# A nanobody against a bacterial heme-degrading domain-containing protein

The target, a heme-degrading domain-containing protein from bacteria: MDTGIELEKFTNSMALEMGLAVVGLAKSRNQYIALEINRLNQSVFLFVDDSLPVDKHNWLRRKANVAKQFEESSLNVKNDLKNGNMTLEKSFGLDEKDFIAKGGSIPIFVKNAGMVATITVSGLHDEEDHKIIIDALKGKYF

The starting nanobody, numbered sequentially rather than by an antibody scheme: QVQLVESGGGLVQAEGSLRLSCLVSGDPSSRFSLGWYRQAPGKQREFVARIGRHRSGLYADSVRGRFTISKDNSKKTLYLQMGSLQPEDTAVYYCRLYTDDDYWGQGTQVTVSS

In silico complex, binder last:
């Protein structure tokens, strides 16, 4: 299993279930997160914990844009850029106002259809933002 | 059990070319990203290139324009075509399968003589 999520199908009802599963796990851990599931052109789940700043949806968007651009988890992109001594702006011309290579965004693929969505978390350390998605969804959806 | 086996390394003169191969066994590689890293003596392992599901490649600046990553899903093989090789490209080259478990090959030596 790679750091992208591959499903047989993806529906708005599944997005609701997945979003609630991640939020529920965060609450059980006393962790405060913002979470968005985006179908590339449309947000289909959004939650921002009351304790977080209102600008967290902008962090969600910037992380998701990296996952969309590279079709890879934003954590893997961060690590590949670091290990290649690259930046989004210098090497790819991508403005940090719209893109941030931090962990917490994972692409969702549907078999035989390609990438259909992103699931993105912010509010923890970026590696933990990535891990809570995996912890909540691995074994249930993939 | 996933295994990655690199081949195609060797000694080559500067400005020469080599093609590395990585055979991926025990896993459907079409949904995983695959990549190449390298490690020169006394240095940390560094990123070289990655290819994703849609076969677009991402390259480190140091190799862009000289190296081409590709894959053949039917042969379960990842390739790195290396051109215009320089002594600074001398390293052990590792294949990586991008999973949470991070699978790596044992590496293949590339030596570029001046």
């Amino acid at each position: 299993m790679d750091t992208g999520i591959e499903l047989e199908k993806f529906t708005n009802s599944m997005a609701l279930e997945m979003g609630l599963a991640v939020v529920g796990l965060a609450k059980s851990r006393n962790q405060y997160i913002a979470l968005e599931i985006n179908r590339l052109n449309q947000s289909v789940f959004l939650f921002v914990d009351d304790s977080l700043p209102v600008d967290k949806h902008n962090w969600l968007r910037r992380k998701a844009n990296v996952a969309k651009q590279f079709e890879e988890s934003s954590l893997n992109v961060k690590n590949d850029l670091k290990n290649g001594n690259m930046t989004l702006e210098k090497s790819f011309g991508l403005d940090e106002k719209d893109f941030i290579a931090k962990g917490g965004s994972i692409p969702i693929f549907v078999k035989n259809a390609g990438m259909v969505a992103t699931i993105t978390v912010s509010g923890l350390h970026d590696e933990e933002d990535h891990k809570i998605i995996i912890d909540a969804l691995k074994g249930k959806y993939f | 059990q996933v295994q990655l086996v690199e081949s195609g390394g060797g000694l080559v003169q500067a400005e020469g070319s080599l093609r590395l191969s990585c055979l991926v066994s025990g896993d459907p590689s079409s949904r995983f990203s695959l990549g190449w890293y390298r490690q020169a003596p006394g240095k940390q392992r560094e990123f070289v290139a990655r290819i994703g599901r849609h076969r677009s490649g991402l390259y480190a600046d140091s190799v862009r324009g000289r190296f081409t990553i590709s894959k053949d899903n039917s042969k379960k093989t990842l390739y790195l075509q290396m051109g215009s090789l320089q002594p600074e490209d001398t390293a052990v080259y590792y294949c990586r399968l991008y999973t949470d478990d991070d699978y790596w090959g044992q590496g293949t030596q590339v030596t570029v003589s001046s």

Every structure and effect on binding here is a model's prediction, presumably a fair guess but never a measurement.

## CDR1, CDR3 and their target neighbours

We begin with L58N/Y98I/D100E. In the starting nanobody, L58 in CDR2 rested against target F70 and F92. In CDR3, Y98 lay against target N76 and D80, hydrogen-bonding to the latter, while D100 grazed target M1 and I134. The candidate was much less likely to bind, by the model, and had no reliable pose. Losing both a hydrophobic contact and a hydrogen bond probably hurt, though the blame could not be divided.

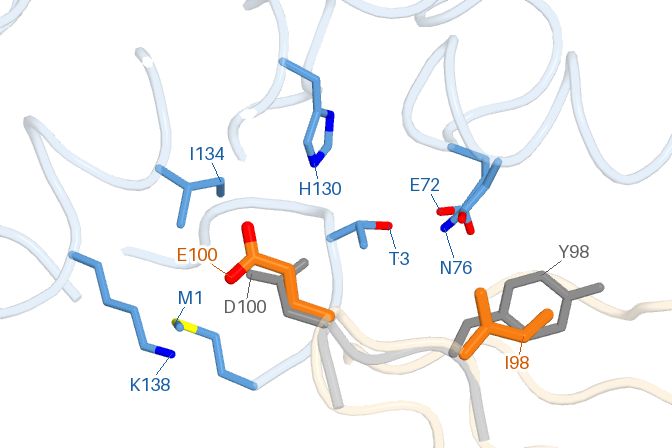
Y98I/D100E overlaid on the earlier pose, with old side chains gray, new ones orange and target residues, including M1, N76 and I134, blue. Each close-up shows one of several predicted models, with close polar atoms joined by dashes; only those that persist from model to model count as bonds in the text.

The next candidate, T99G, changed a CDR3 threonine that only brushed target M1 and D2. It was predicted to weaken binding, and the model could not place it confidently. So faint a contact hardly explained that, but glycine may have loosened the loop.

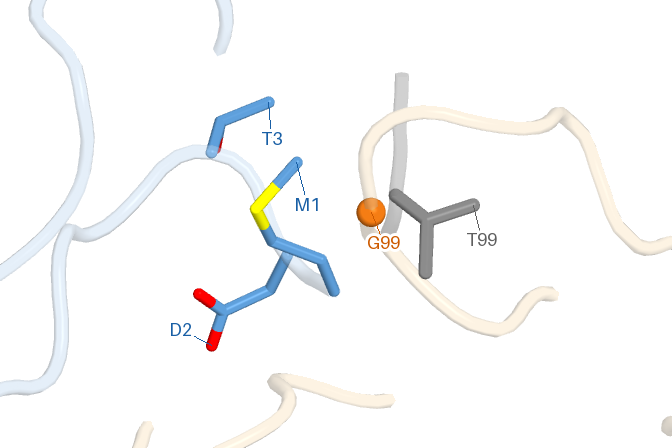
T99G overlaid on the earlier pose, beside target M1, D2 and T3.

In CDR1, S33V replaced a serine that hydrogen-bonded to target E72. This was predicted to be deleterious. No dependable pose emerged, but valine has no hydroxyl to offer a carboxylate, a plausible source of the loss.

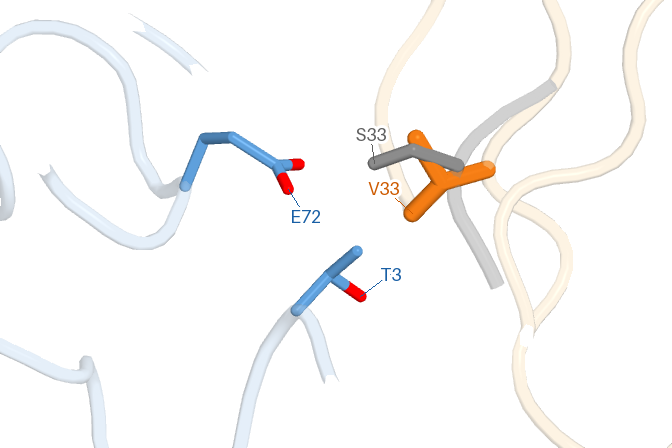
S33V with target T3 and E72.

D100E then came alone, lengthening the acid that skimmed target M1 and I134. The model judged it less likely to bind and left its placement uncertain. The old contacts offered no clear reason.

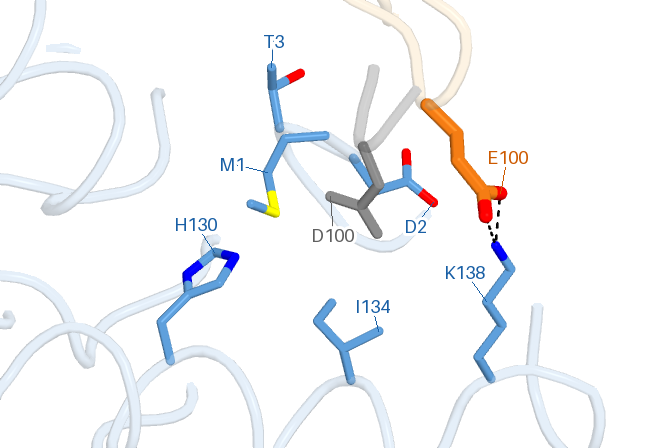
D100E near target M1, D2, I134 and K138.

S33R put arginine in place of the serine bonded to target E72. Binding was predicted to weaken, with no convincing pose. An opposite charge might seem a natural partner for glutamate, but together with valine, this result suggested that the site needed something both small and polar.

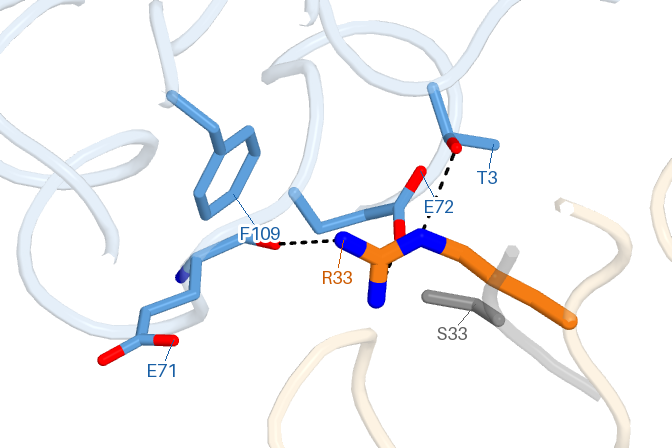
S33R among target T3, E71, E72 and F109.

R31N/H54S/T99K/D100N touched all three loops. Binder R31 had leaned on target E6, H54 had hydrogen-bonded to target E71, and T99 and D100 had lightly met the target's N-terminus. The combination was predicted to be strongly beneficial and became the incumbent. Yet the new contacts were all faint: N31 with target E6, S54 with E71, and K99 and N100 with M1 and D2. They did not explain the gain. Making CDR3 less negative near target D2 may have helped, but no single replacement could be credited.

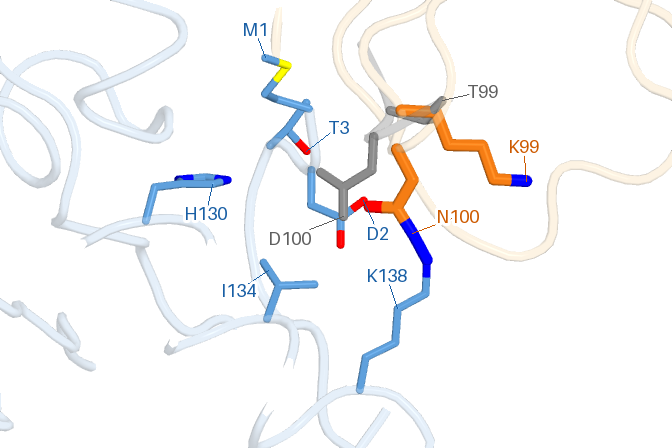
T99K/D100N beside target M1, D2, T3 and K138.

## CDR2 and the surface around target D80

On that background came P28T/L58F/Y98L/N100S. Binder P28 had no lasting contact, L58 met target F70 and F92, and N100 grazed M1 and D2. Y98 lay against target T3, N76 and D80, keeping its hydrogen bond. The candidate was less likely to bind than the incumbent, by the model. T28, F58 and S100 largely repeated their predecessors' behaviour, but L98 retained only target T3, and binder R96 lost its salt bridge to target D80. The weaker hold on that aspartate was the likeliest cause.

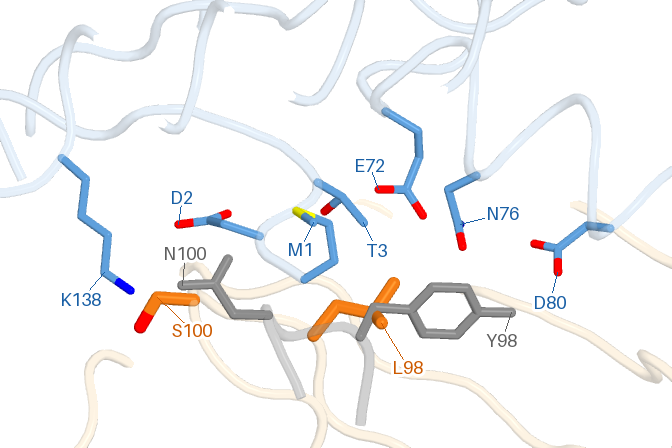
Y98L/N100S with target M1, D2, T3, N76 and D80.

G52T added a side chain to a CDR2 glycine with no steady partner on the target. It was predicted to weaken binding sharply, and no trustworthy pose was found. Perhaps threonine did not fit with the neighbouring residues and binding geometry this incumbent had.

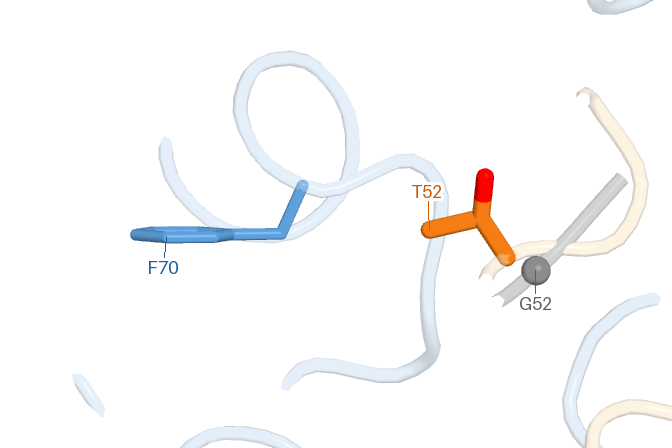
G52T overlaid on the earlier pose, near target F70.

F32Y/G52L/Y98L changed the same glycine, along with F32 in CDR1, which just reached target T3, and the tyrosine bonded to target D80. The predicted effect was severely deleterious. The nanobody shifted, L52 settled against target F70 and E71, and S54 gained a hydrogen bond to E71. However, Y32 had no consistent contact, and L98 only skimmed target N76 and D80. The gains in CDR2 apparently could not offset the losses.

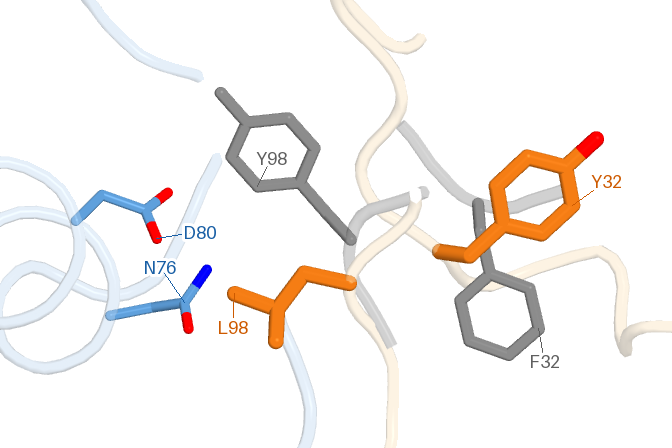
F32Y/Y98L near target N76 and D80, with the old binder overlaid on the new pose.

Next was S54V/R96K/Y98F/D102E. Binder S54 had brushed target E71 and D102 had brushed M1, while R96 and Y98 held target D80 by a salt bridge and a hydrogen bond. The model made this candidate far less likely to bind and could not settle on a pose. Phenylalanine lacks tyrosine's hydroxyl, and lysine lacks arginine's broad hydrogen-bonding head, so these conservative-looking replacements may have undermined the same anchor.

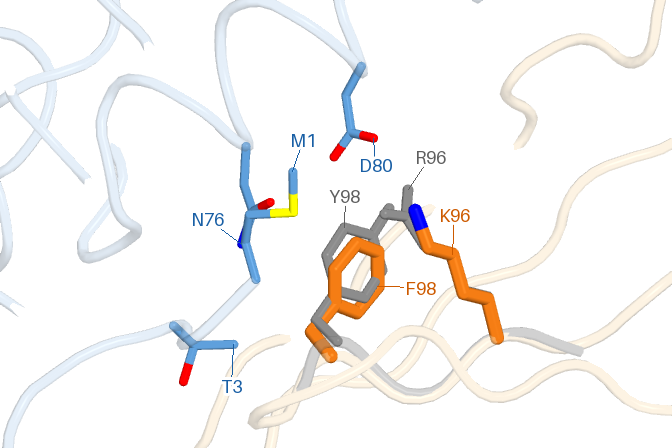
R96K/Y98F overlaid on the earlier pose, with target M1, T3, N76 and D80.

## The patch at target F70 and F92, and the edge of CDR3

L58F now came by itself, enlarging the leucine that sat against target F70 and F92. It was predicted to strengthen binding and was carried forward. The ring kept both partners and also reached target L81, presumably filling this hydrophobic patch more completely.

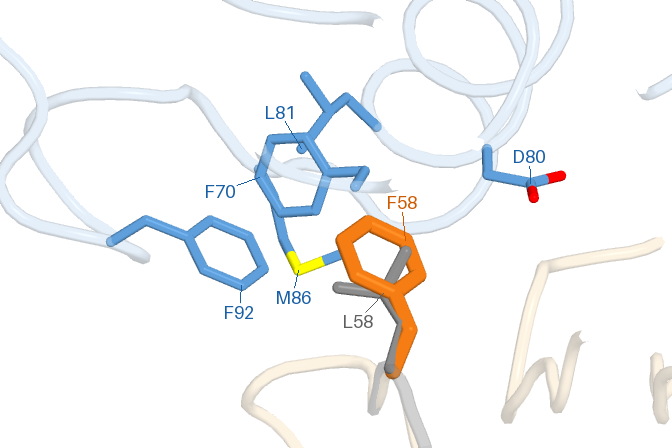
L58F among target F70, L81, M86 and F92.

F32M/R50Q/F58W/Y98E altered that new phenylalanine, the light touch of F32 on target T3, and the tyrosine at target D80. It also removed R50 in CDR2, which formed salt bridges with target E72 and D80. A large drop in binding was predicted, and no pose was credible. Removing a positive charge and adding a negative one beside these acids probably caused repulsion, though the individual effects remained unknown.

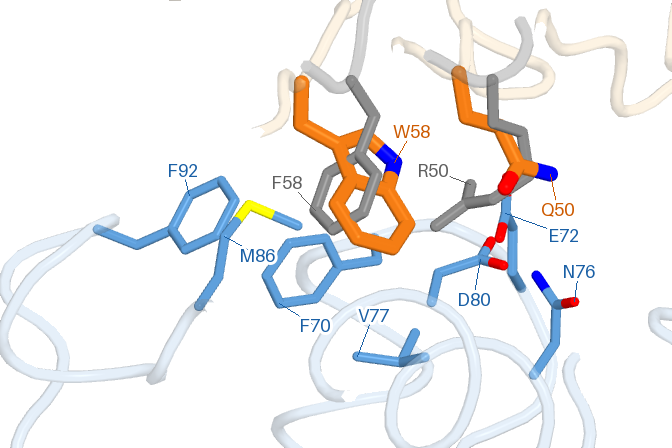
R50Q/F58W with target F70, E72, D80 and F92.

N100S shortened an asparagine that, in the incumbent, rested on target K138. The replacement was predicted to be beneficial and was kept. Serine made only glancing contact with target M1, D2 and K138, so contacts did not account for the improvement; a small neutral residue may simply have fitted this edge more easily. With L58F also favorable alone, suspicion for the earlier P28T/L58F/Y98L/N100S result fell further on Y98L, although P28T was never separated from it.

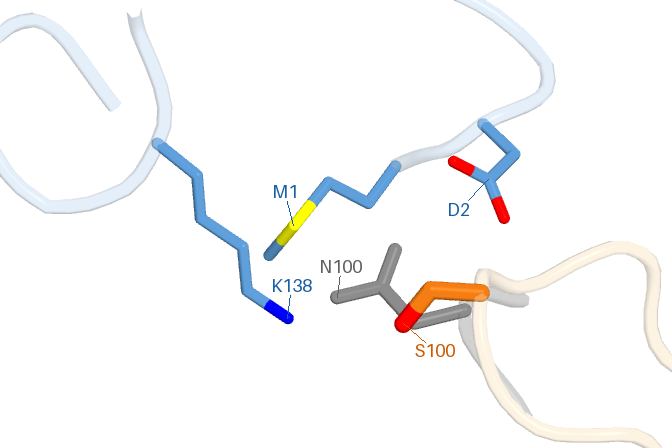
N100S beside target M1, D2 and K138.

## Target E71 and the N-terminal segment

G52T/S56R/D101Y changed two CDR2 positions and one in CDR3, none of which had a stable target contact. This candidate was more likely to bind, by the model, and became the incumbent. The pose moved. T52 hydrogen-bonded to target E71, while R56 formed a salt bridge with E71 and bonded to the backbone of target Q69. Y101 lay against target M1 and T3, paired backbone to backbone with M1, and hydrogen-bonded to N79.

Elsewhere, binder S29 gained a hydrogen bond to target E6, and N31 reached F109 and the backbone of V110. In exchange, binder R50 lost its salt bridge to target E72, and R53 let go of E6 and F109. Putting idle positions to work plausibly outweighed those losses, though no replacement could claim the gain. G52T had been strongly deleterious in the earlier prediction, so its effect seemed to depend on its surroundings.

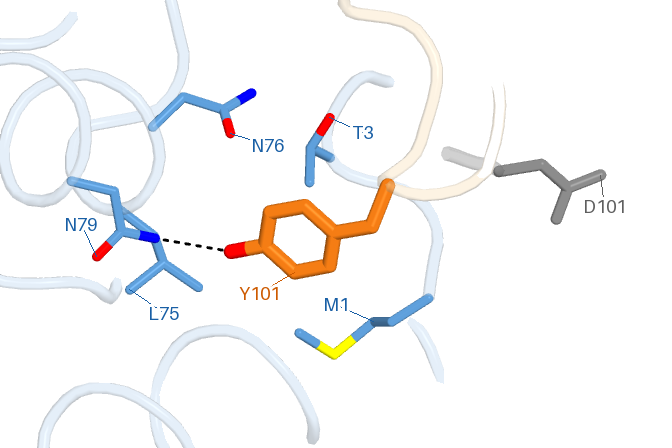
D101Y with target M1, T3, L75 and N79, the old binder overlaid on the new pose.

F32Y added a hydroxyl to a ring that now nestled against target G4 and F109. The prediction was for weaker binding. Y32 held no steady contact, S29 lost target E6, and N31 lost F109 and V110. Binder R53 returned to target E6 and F109, and D61 pressed against target S91, evidently without compensating. The hydroxyl may have been too bulky or polar for that spot.

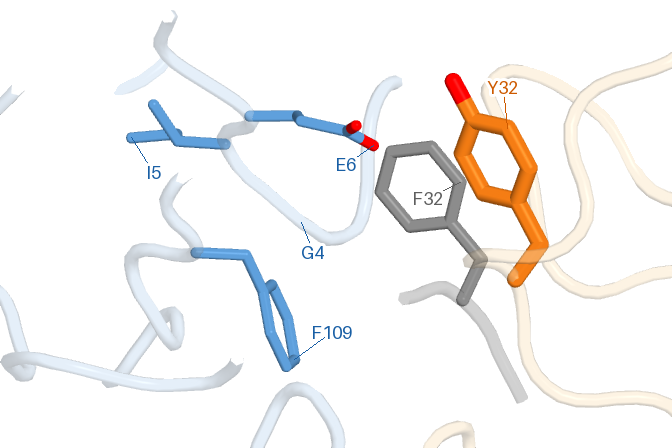
F32Y near target G4, I5, E6 and F109.

Y98H replaced the tyrosine that lay against target E72, N76 and D80, with hydrogen bonds to D80 and, through its backbone, to T3. It was predicted to be highly deleterious. Histidine touched only target T3, and CDR1 lost contacts with target E6 and F109. Binder R53 regained those partners, and R64 bonded to the backbone of target S91. Histidine was probably too short to reach target D80, consistent with the poor predictions for every candidate that replaced this tyrosine.

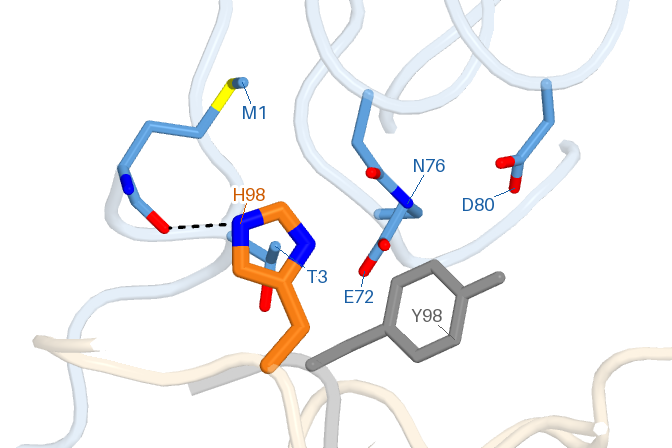
Y98H with target T3, E72, N76 and D80.

## The assembled interface

The best design was the incumbent established by G52T/S56R/D101Y: QVQLVESGGGLVQAEGSLRLSCLVSGDPSSNFSLGWYRQAPGKQREFVARITRSRRGFYADSVRGRFTISKDNSKKTLYLQMGSLQPEDTAVYYCRLYKSYDYWGQGTQVTVSS

Relative to the start, it carried R31N/G52T/H54S/S56R/L58F/T99K/D100S/D101Y. The model found it far more likely to bind and was confident in its interface.

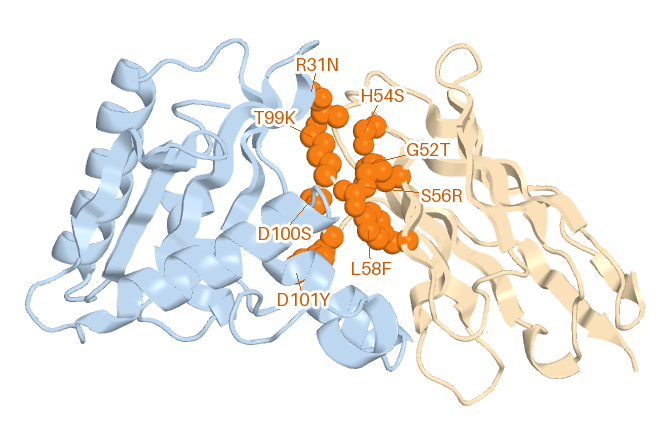
The whole final complex, with the target pale blue, the binder pale orange and side chains that differ from the start as orange spheres.

## What the predictions favored on this target

The predictions favored hydrogen-bond donors and positive charges facing the target's acids. Target D80 was held by binder Y98, R50 and framework Y37, with the tyrosine at 98 best supported by the comparisons. Target E72 suited a small hydroxyl at binder position 33. Target E71 was met by T52, S54 and R56, and target E6 by S29 and N31, although these residues were never shown to help individually.

Among the nonpolar contacts, phenylalanine was preferred to leucine at binder position 58, against target F70 and F92, and to tyrosine at 32, against target G4 and F109. Framework F47, never varied, covered target N83 and M86. Along the target's N-terminus, the best design used backbone hydrogen bonds from K99 and Y101, with a small neutral serine between them.

The predictions argued against replacing binder Y98, putting valine or arginine at 33, glycine at 99 or glutamate at 100, and enlarging G52 without regard to its neighbours and the pose.